# Side-chain swaps in a minibinder against a Roadblock/LAMTOR2 domain-containing protein

The target was a Roadblock/LAMTOR2 domain-containing protein from unclassified Deltaproteobacteria.

Target sequence: MDQETLRQVHNILHSIVRQGMGRVGFMLNQNGRLIAHVGSSPSFHPQARFSEMTEGEEGENVYMSGIEDRYIVGVVFGELVTMETVRDAVEAARPQLTQVLSPYLPR

Starting binder sequence: SKKKKKERKKLLIFLLKVLMNLLRNLRKEKKENGKDPTYVKLLFFILKLMLKKIAREVKENEDGDKDEVEEVEKVFRALKRFLRNVFDAFDNSQ

Modelled complex:
Amino acid sequence: MDQETLRQVHNILHSIVRQGMGRVGFMLNQNGRLIAHVGSSPSFHPQARFSEMTEGEEGENVYMSGIEDRYIVGVVFGELVTMETVRDAVEAARPQLTQVLSPYLPR
Amino acid sequence: SKKKKKERKKLLIFLLKVLMNLLRNLRKEKKENGKDPTYVKLLFFILKLMLKKIAREVKENEDGDKDEVEEVEKVFRALKRFLRNVFDAFDNSQ
């Protein structure tokens, strides 16, 4: 995936996280490879040790949605945010994501 | 509930793909030194949250198969133990 497309995906993920009141936005491809991510959370941040991530139980949830059976967009959010709020943010951004990803989608 | 069981199976297969990518990146980082570990940490974090979500959904489904719940929890415990040992060894080598 070229750098410009990744930059646009990164910006859209950031927008989703802001709109959905999430903590982390991410995208995986169909083989489970991490394509892009934004944000951090109490259980995940650049300085976190792996032991802290395996032992800590935080009130964090994940919402995931597929894009044309090729990519998965996901949002990690806390206890005070509803799944519906996150879902609505993802759905609002879906047309932009699909447009940006169109050279890499089937058809 | 047949439809939900099929979707759970697909998700479990996808989790295996995520795990394989995690392990591949751990080997690469060990070899090439200086690679940012954030990628690996994020994959592990995502994997943990996905497994918890599946376990919760299976528990809440009254039509859920008790063997499926046990299998998911068994896989989660084994994965958690394995990854903890690998990551502890990785942290100690720093």

All structures and binding outcomes described here were computed, and none was measured in an assay.

## Y39L+D91E

In the predictions, mutant Y39L+D91E behaved as a compromised binder relative to the starting design, which remained the incumbent. Binder Y39 had rested against target L34, and binder D91 against target F50. The mutant could not be placed reliably on the target, so the effects of losing the ring and lengthening the acid were unresolved.

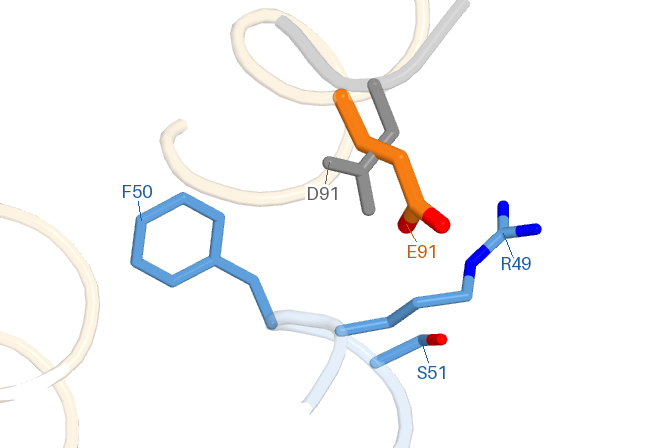
D91E overlaid on the earlier design's pose near target R49, F50 and S51, with the old side chain gray, the new one orange and target residues blue. Only one of the repeated predictions is pictured each time, with dashes for its possible hydrogen bonds; a bond that most other predictions lack is treated as absent in the text.

## F14E+L49W

It would seem that F14E+L49W left predicted affinity lower. Binder F14 had lain against target L28, G32 and I72, and binder L49 against target E60, V62 and V76. No dependable pose emerged. A charge on the first, nonpolar patch or a bulky indole on the second could have been responsible.

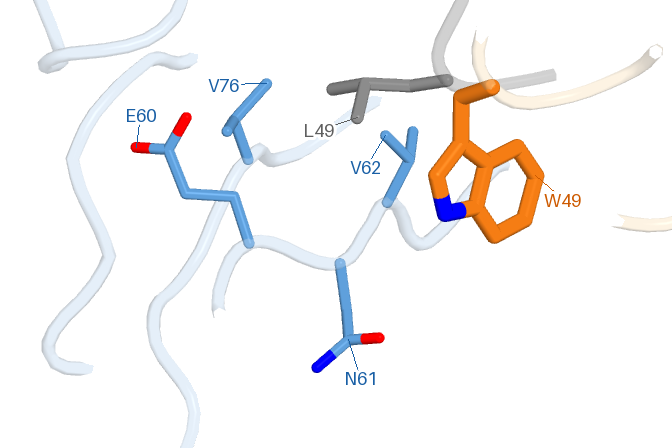
L49W beside target E60, N61, V62 and V76.

## T38N+D91K

Following T38N+D91K, the binder was predicted to bind less tightly. Binder T38 had touched target F44, and asparagine offered that ring a more polar neighbour, while D91K reversed the charge beside target F50. With the mutant's position uncertain, neither swap could be singled out.

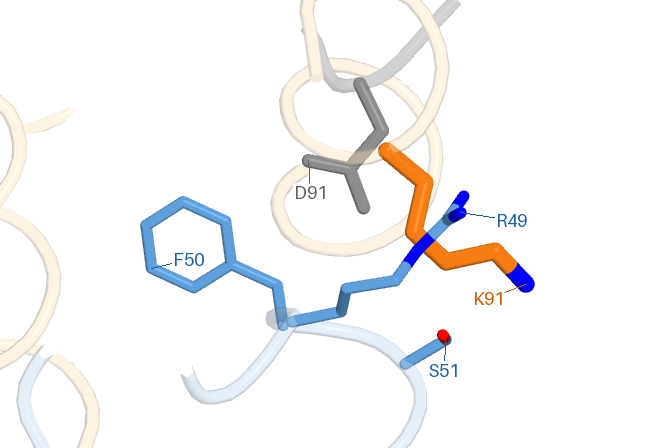
D91K overlaid on the earlier design's pose, with target R49, F50 and S51.

## F14P+I46H

Following F14P+I46H, the target was expected to be bound worse than by the incumbent. The model settled on no clear arrangement. Proline may have distorted the binder's first helix, and histidine put a polar ring where binder I46 had made a hydrophobic contact with target F26.

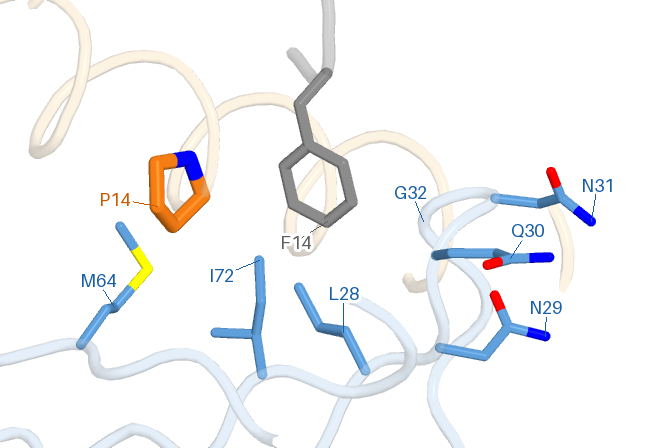
F14P overlaid on the earlier design's pose, with target L28 to G32, M64 and I72.

## F14H+F90M

F14H+F90M probably impaired binding, according to the model. Histidine kept a ring at binder position 14 but brought polarity to target L28 and I72. Methionine removed the aromatic contact between binder F90 and target F50. Either change might have mattered, and the mutant's placement was too doubtful to tell.

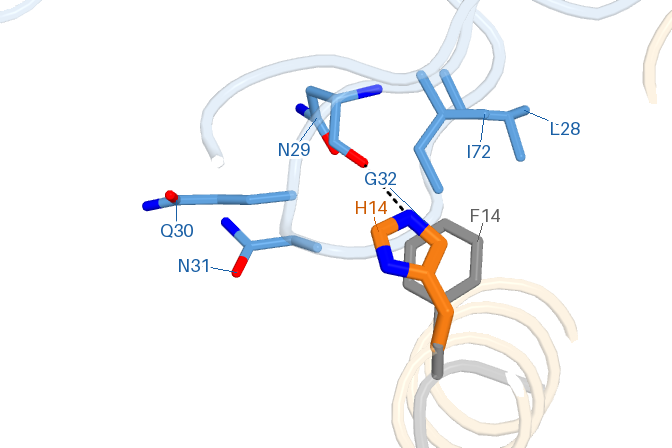
F14H beside target L28 to G32 and I72.

## R84N+F87I

Given R84N+F87I, the mutant was expected to roughly equal the incumbent in binding, and it was not carried forward. Binder R84 had only grazed target T54 and E55, and N84 likewise grazed F50 and T54. Isoleucine at binder position 87 kept the contact with target F50, suggesting that a ring was dispensable there. Binder T38 gained a contact with target P46, and binder R56 a hydrogen bond to target N61, without evident net benefit.

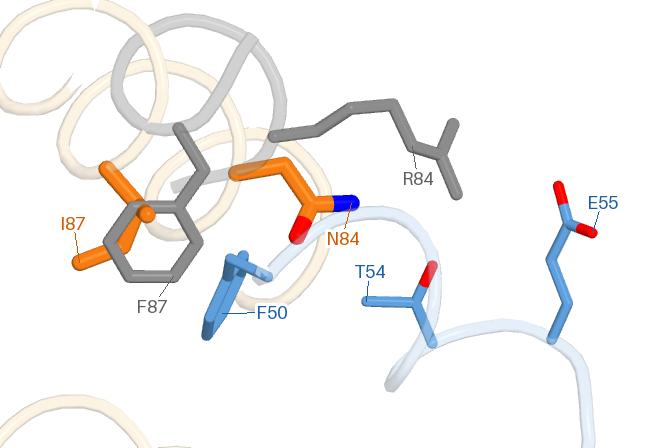
F87I and R84N beside target F50, T54 and E55.

## K41Y+L49V

Mutant K41Y+L49V behaved as a poorer binder in the predictions. Binder K41 had run along target F44, F50 and M53 and hydrogen-bonded to the backbone of target P46 and A48, a dual role suited to a slender chain with an amine tip. No trustworthy pose was obtained. Tyrosine may have failed in that role, or valine at binder position 49 may have fallen short of target V62 and V76.

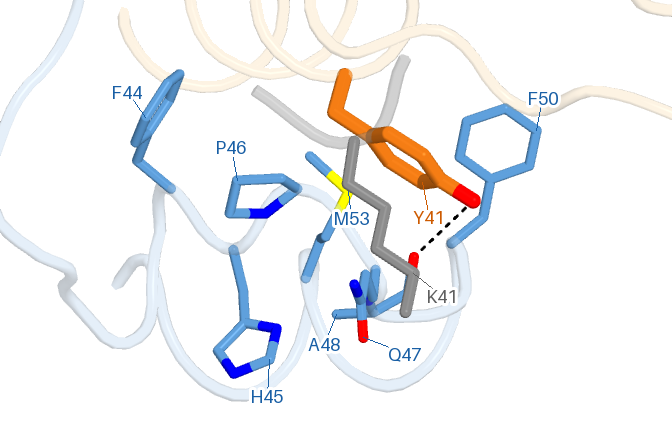
K41Y beside target F44 to A48, F50 and M53.

## V18S+R56Q

It would seem that V18S+R56Q lowered the computed affinity. Binder V18 had sat against target G32, whereas binder R56 had merely brushed target N61. Giving up a nonpolar cover for the glycine was a plausible cause, although the mutant's pose was undetermined and the swaps were not separated.

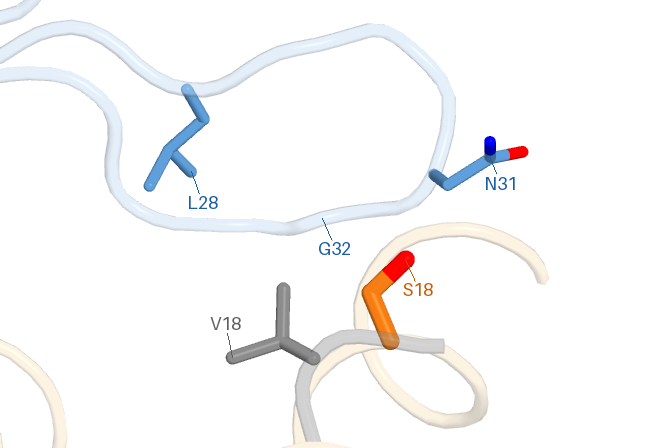
V18S overlaid on the earlier design's pose, with target L28, N31 and G32.

## K41R+F44L

Following K41R+F44L, the binder was modelled as holding the target less tightly, and it found no well-defined position. Arginine preserved the charge of binder K41, but its broad tip may have suited the backbone of target P46 and A48 less well. Leucine also reduced the surface that binder F44 had presented to target M53 and T54.

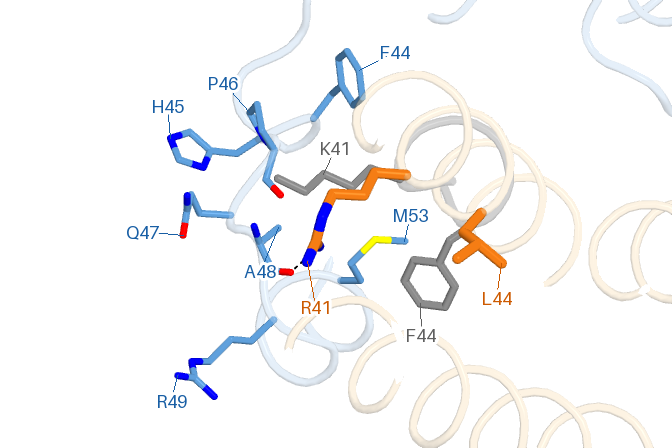
K41R and F44L beside target F44 to R49 and M53.

## L42Y+I46M

Following L42Y+I46M, the target was predicted to be bound worse than by the incumbent. Binder L42 had nestled among target L34, H37 and F44, and binder I46, a helical turn away, had met target F26. The docking became uncertain, perhaps because tyrosine crowded the first site or flexible methionine fitted the second poorly.

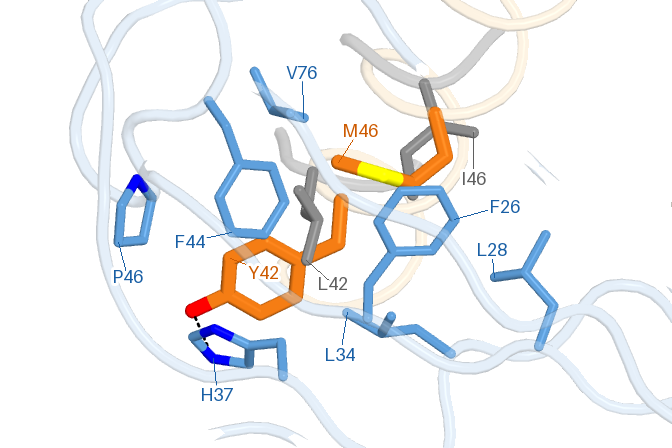
L42Y and I46M beside target F26, L28, L34, H37, F44, P46 and V76.

## F14Y+D91A

F14Y+D91A probably weakened binding in the model. Tyrosine added a hydroxyl to the binder ring facing target L28 and I72, and alanine removed the binder's carboxylate beside target F50. No credible pose was available to show which mattered.

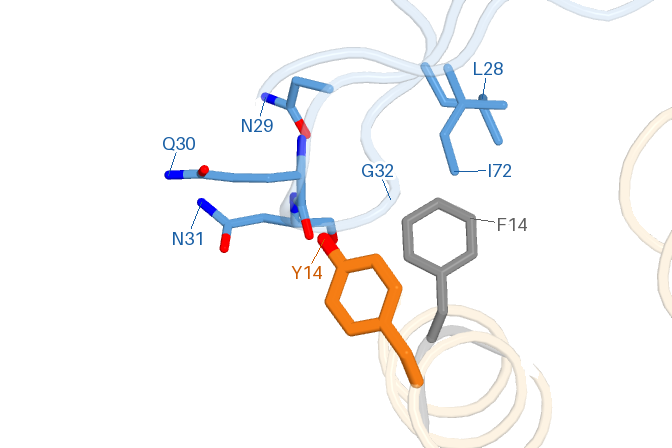
F14Y overlaid on the earlier design's pose, with target L28 to G32 and I72.

## M50L+R84N

Given M50L+R84N, the mutant was expected to fall short of the incumbent in binding. Binder M50 had contacted target M64, but the mutant could not be positioned with assurance. Because R84N had been tolerated alongside F87I, suspicion fell on M50L, whose shorter, branched side chain may not have reached as methionine did.

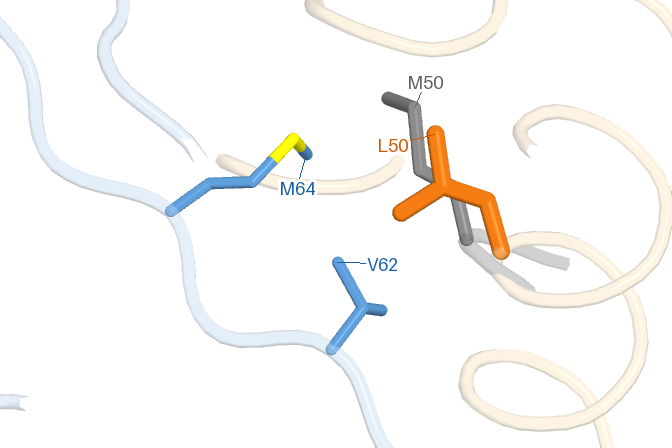
M50L beside target V62 and M64.

## N21D+I46F

Mutant N21D+I46F behaved as a weaker binder in the computation and lacked a settled pose. Binder N21 had touched target R33 and hydrogen-bonded to the backbone of target N31 and G32. Aspartate cannot donate hydrogen bonds as the amide can, while phenylalanine at binder position 46 may have been too large beside target F26.

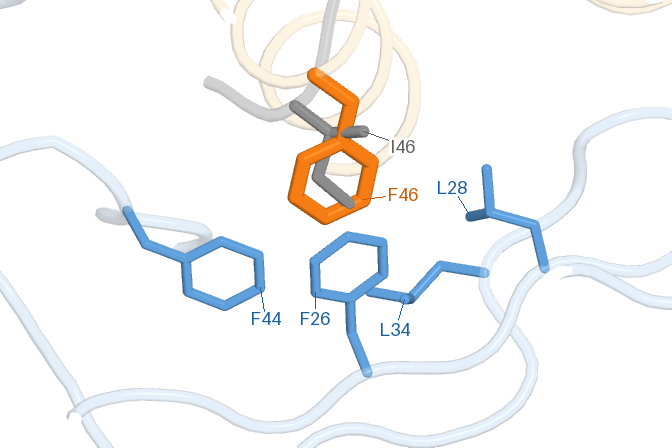
I46F beside target F26, L28, L34 and F44.

## F14Y+L49I

It would seem that F14Y+L49I also left modelled affinity lower. The binder again carried a hydroxyl toward target L28 and I72, and isoleucine moved the branch point of the side chain facing target V62 and V76. The pose was unreliable, so contacts could not explain why such modest changes were costly.

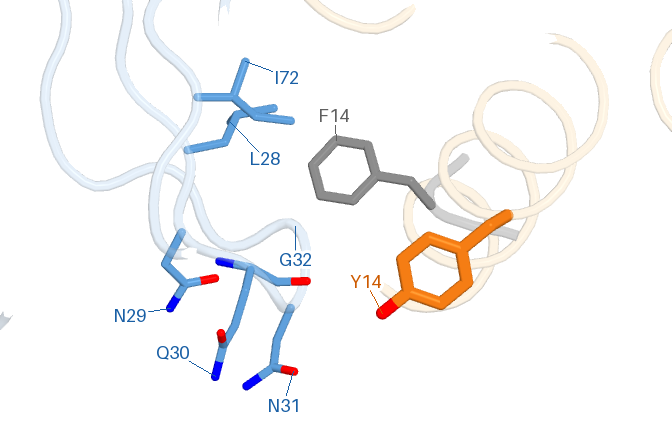
F14Y overlaid on the earlier design's pose, alongside target L28 to G32 and I72.

## F14L+P37L

Following F14L+P37L, the binder was predicted to bind far more tightly, and it became the incumbent. Binder L14 kept the contacts with target L28 and I72 but gave up G32. Binder L37, like the proline before it, only skimmed target F50.

Elsewhere, binder L11 reached target M64, binder L26 reached target F50, and binder K17 hydrogen-bonded to the backbone of target Q30. Binder K28 was no longer near the like charge of target R33, and binder L43 left target L34. A smaller, wholly nonpolar residue at position 14 may have let the first helix seat better, or removing proline may have altered the start of the second. The paired swaps shared the credit.

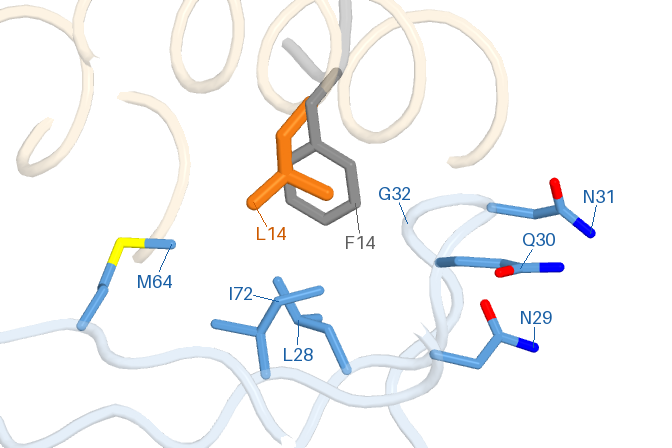
F14L beside target L28 to G32, M64 and I72.

## F45W+D91K

Following F45W+D91K, the target was expected to be bound worse than by the new incumbent. Binder W45 retained the phenylalanine's contacts with target S41, F44 and V76, added V24 and hydrogen-bonded to S43. However, binder D91 had lain against target R49 and F50 and hydrogen-bonded to the F50 backbone, whereas K91 scarcely reached F50. Binder L14, L26 and L49 also lost target L28, F50 and E60, respectively. These losses apparently outweighed the indole's gains, though its bulk may have caused some of them.

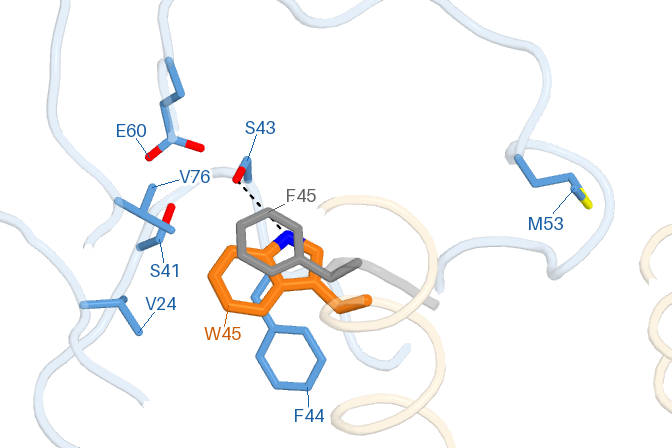
F45W beside target V24, S41, S43, F44, M53, E60 and V76.

## K48R+F87I

K48R+F87I probably improved binding, the model indicated, and this mutant became the incumbent. Binder R48 kept the lysine's hydrogen bond to the backbone of target M53 and extended along target E55, an acidic neighbour suited to arginine. Binder I87 touched target S51 as well as F50.

The pose shifted, bringing binder L11, L14 and L15 against target S65, D69 and I72, respectively. Binder L14 left target L28, and binder K17 left target Q30 and N31. The earlier neutral result with F87I hinted at a role for K48R, but that result came with another partner swap and another background.

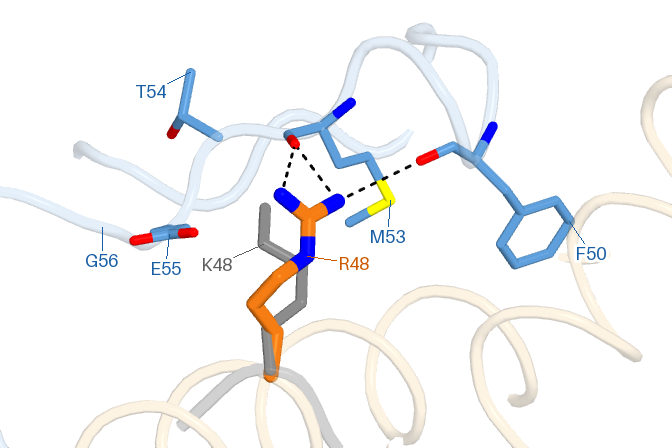
K48R beside target F50 and M53 to G56.

## N25L+D91K

Given N25L+D91K, the mutant was expected to fall far short of the incumbent in binding. Binder position 25 made no persistent target contact with either side chain. Binder D91 had contacted target R49 and F50, hydrogen-bonding to the backbone of F50 and S51 and to the S51 side chain, and K91 sustained none of this.

The pose shifted again. Binder K17 regained target Q30 and N31, and binder N21 met target R33, but the newly acquired contacts of binder L11, L14 and L15 disappeared. Loss of the aspartate was the likelier cause, since lysine cannot accept those hydrogen bonds and would bring a like charge toward target R49.

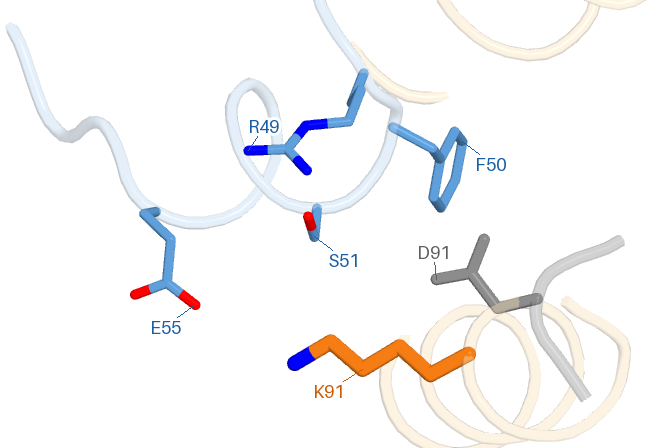
D91K beside target R49, F50, S51 and E55.

## The resulting design and the target's preferences

The best design carried F14L+P37L+K48R+F87I. It was predicted to bind far better than the starting design, through a confidently modelled interface.

Final binder sequence: SKKKKKERKKLLILLLKVLMNLLRNLRKEKKENGKDLTYVKLLFFILRLMLKKIAREVKENEDGDKDEVEEVEKVFRALKRFLRNVIDAFDNSQ

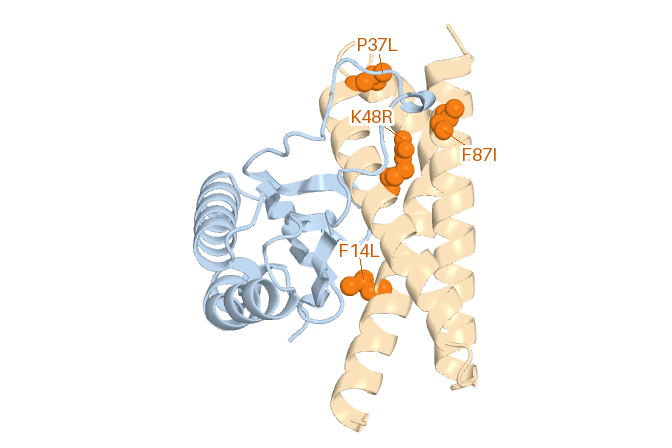
The whole final complex, with the target pale blue, the binder pale orange and side chains that differ from the start as orange spheres.

The predictions favored a hydrophobic face centred on the binder's second helix. Binder L42 met target L34, H37 and F44, binder F45 met target S41, S43 and F44, and binder I46 met target F26. Binder L49 and M50 covered target V62, V76 and M64. Target F50 was surrounded by binder V40, K41, F44, V86, I87 and F90. On the first helix, aliphatic L11, L14 and L15 suited the surface around target M64 and I72.

The favored polar residues were those able to reach the target's backbone: lysine at binder position 41 for target P46 and A48, arginine or lysine at 48 for M53, asparagine at 21 for Q30, and aspartate at 91 for F50 and S51. Binder E29 also formed a salt bridge with target R33.

The predictions argued against proline or polar side chains at binder position 14, and against replacing K41, I46, L49 or D91, even with similar residues. Because every swap was made in a pair, these preferences remained inferences, with the case for keeping aspartate at position 91 the best supported.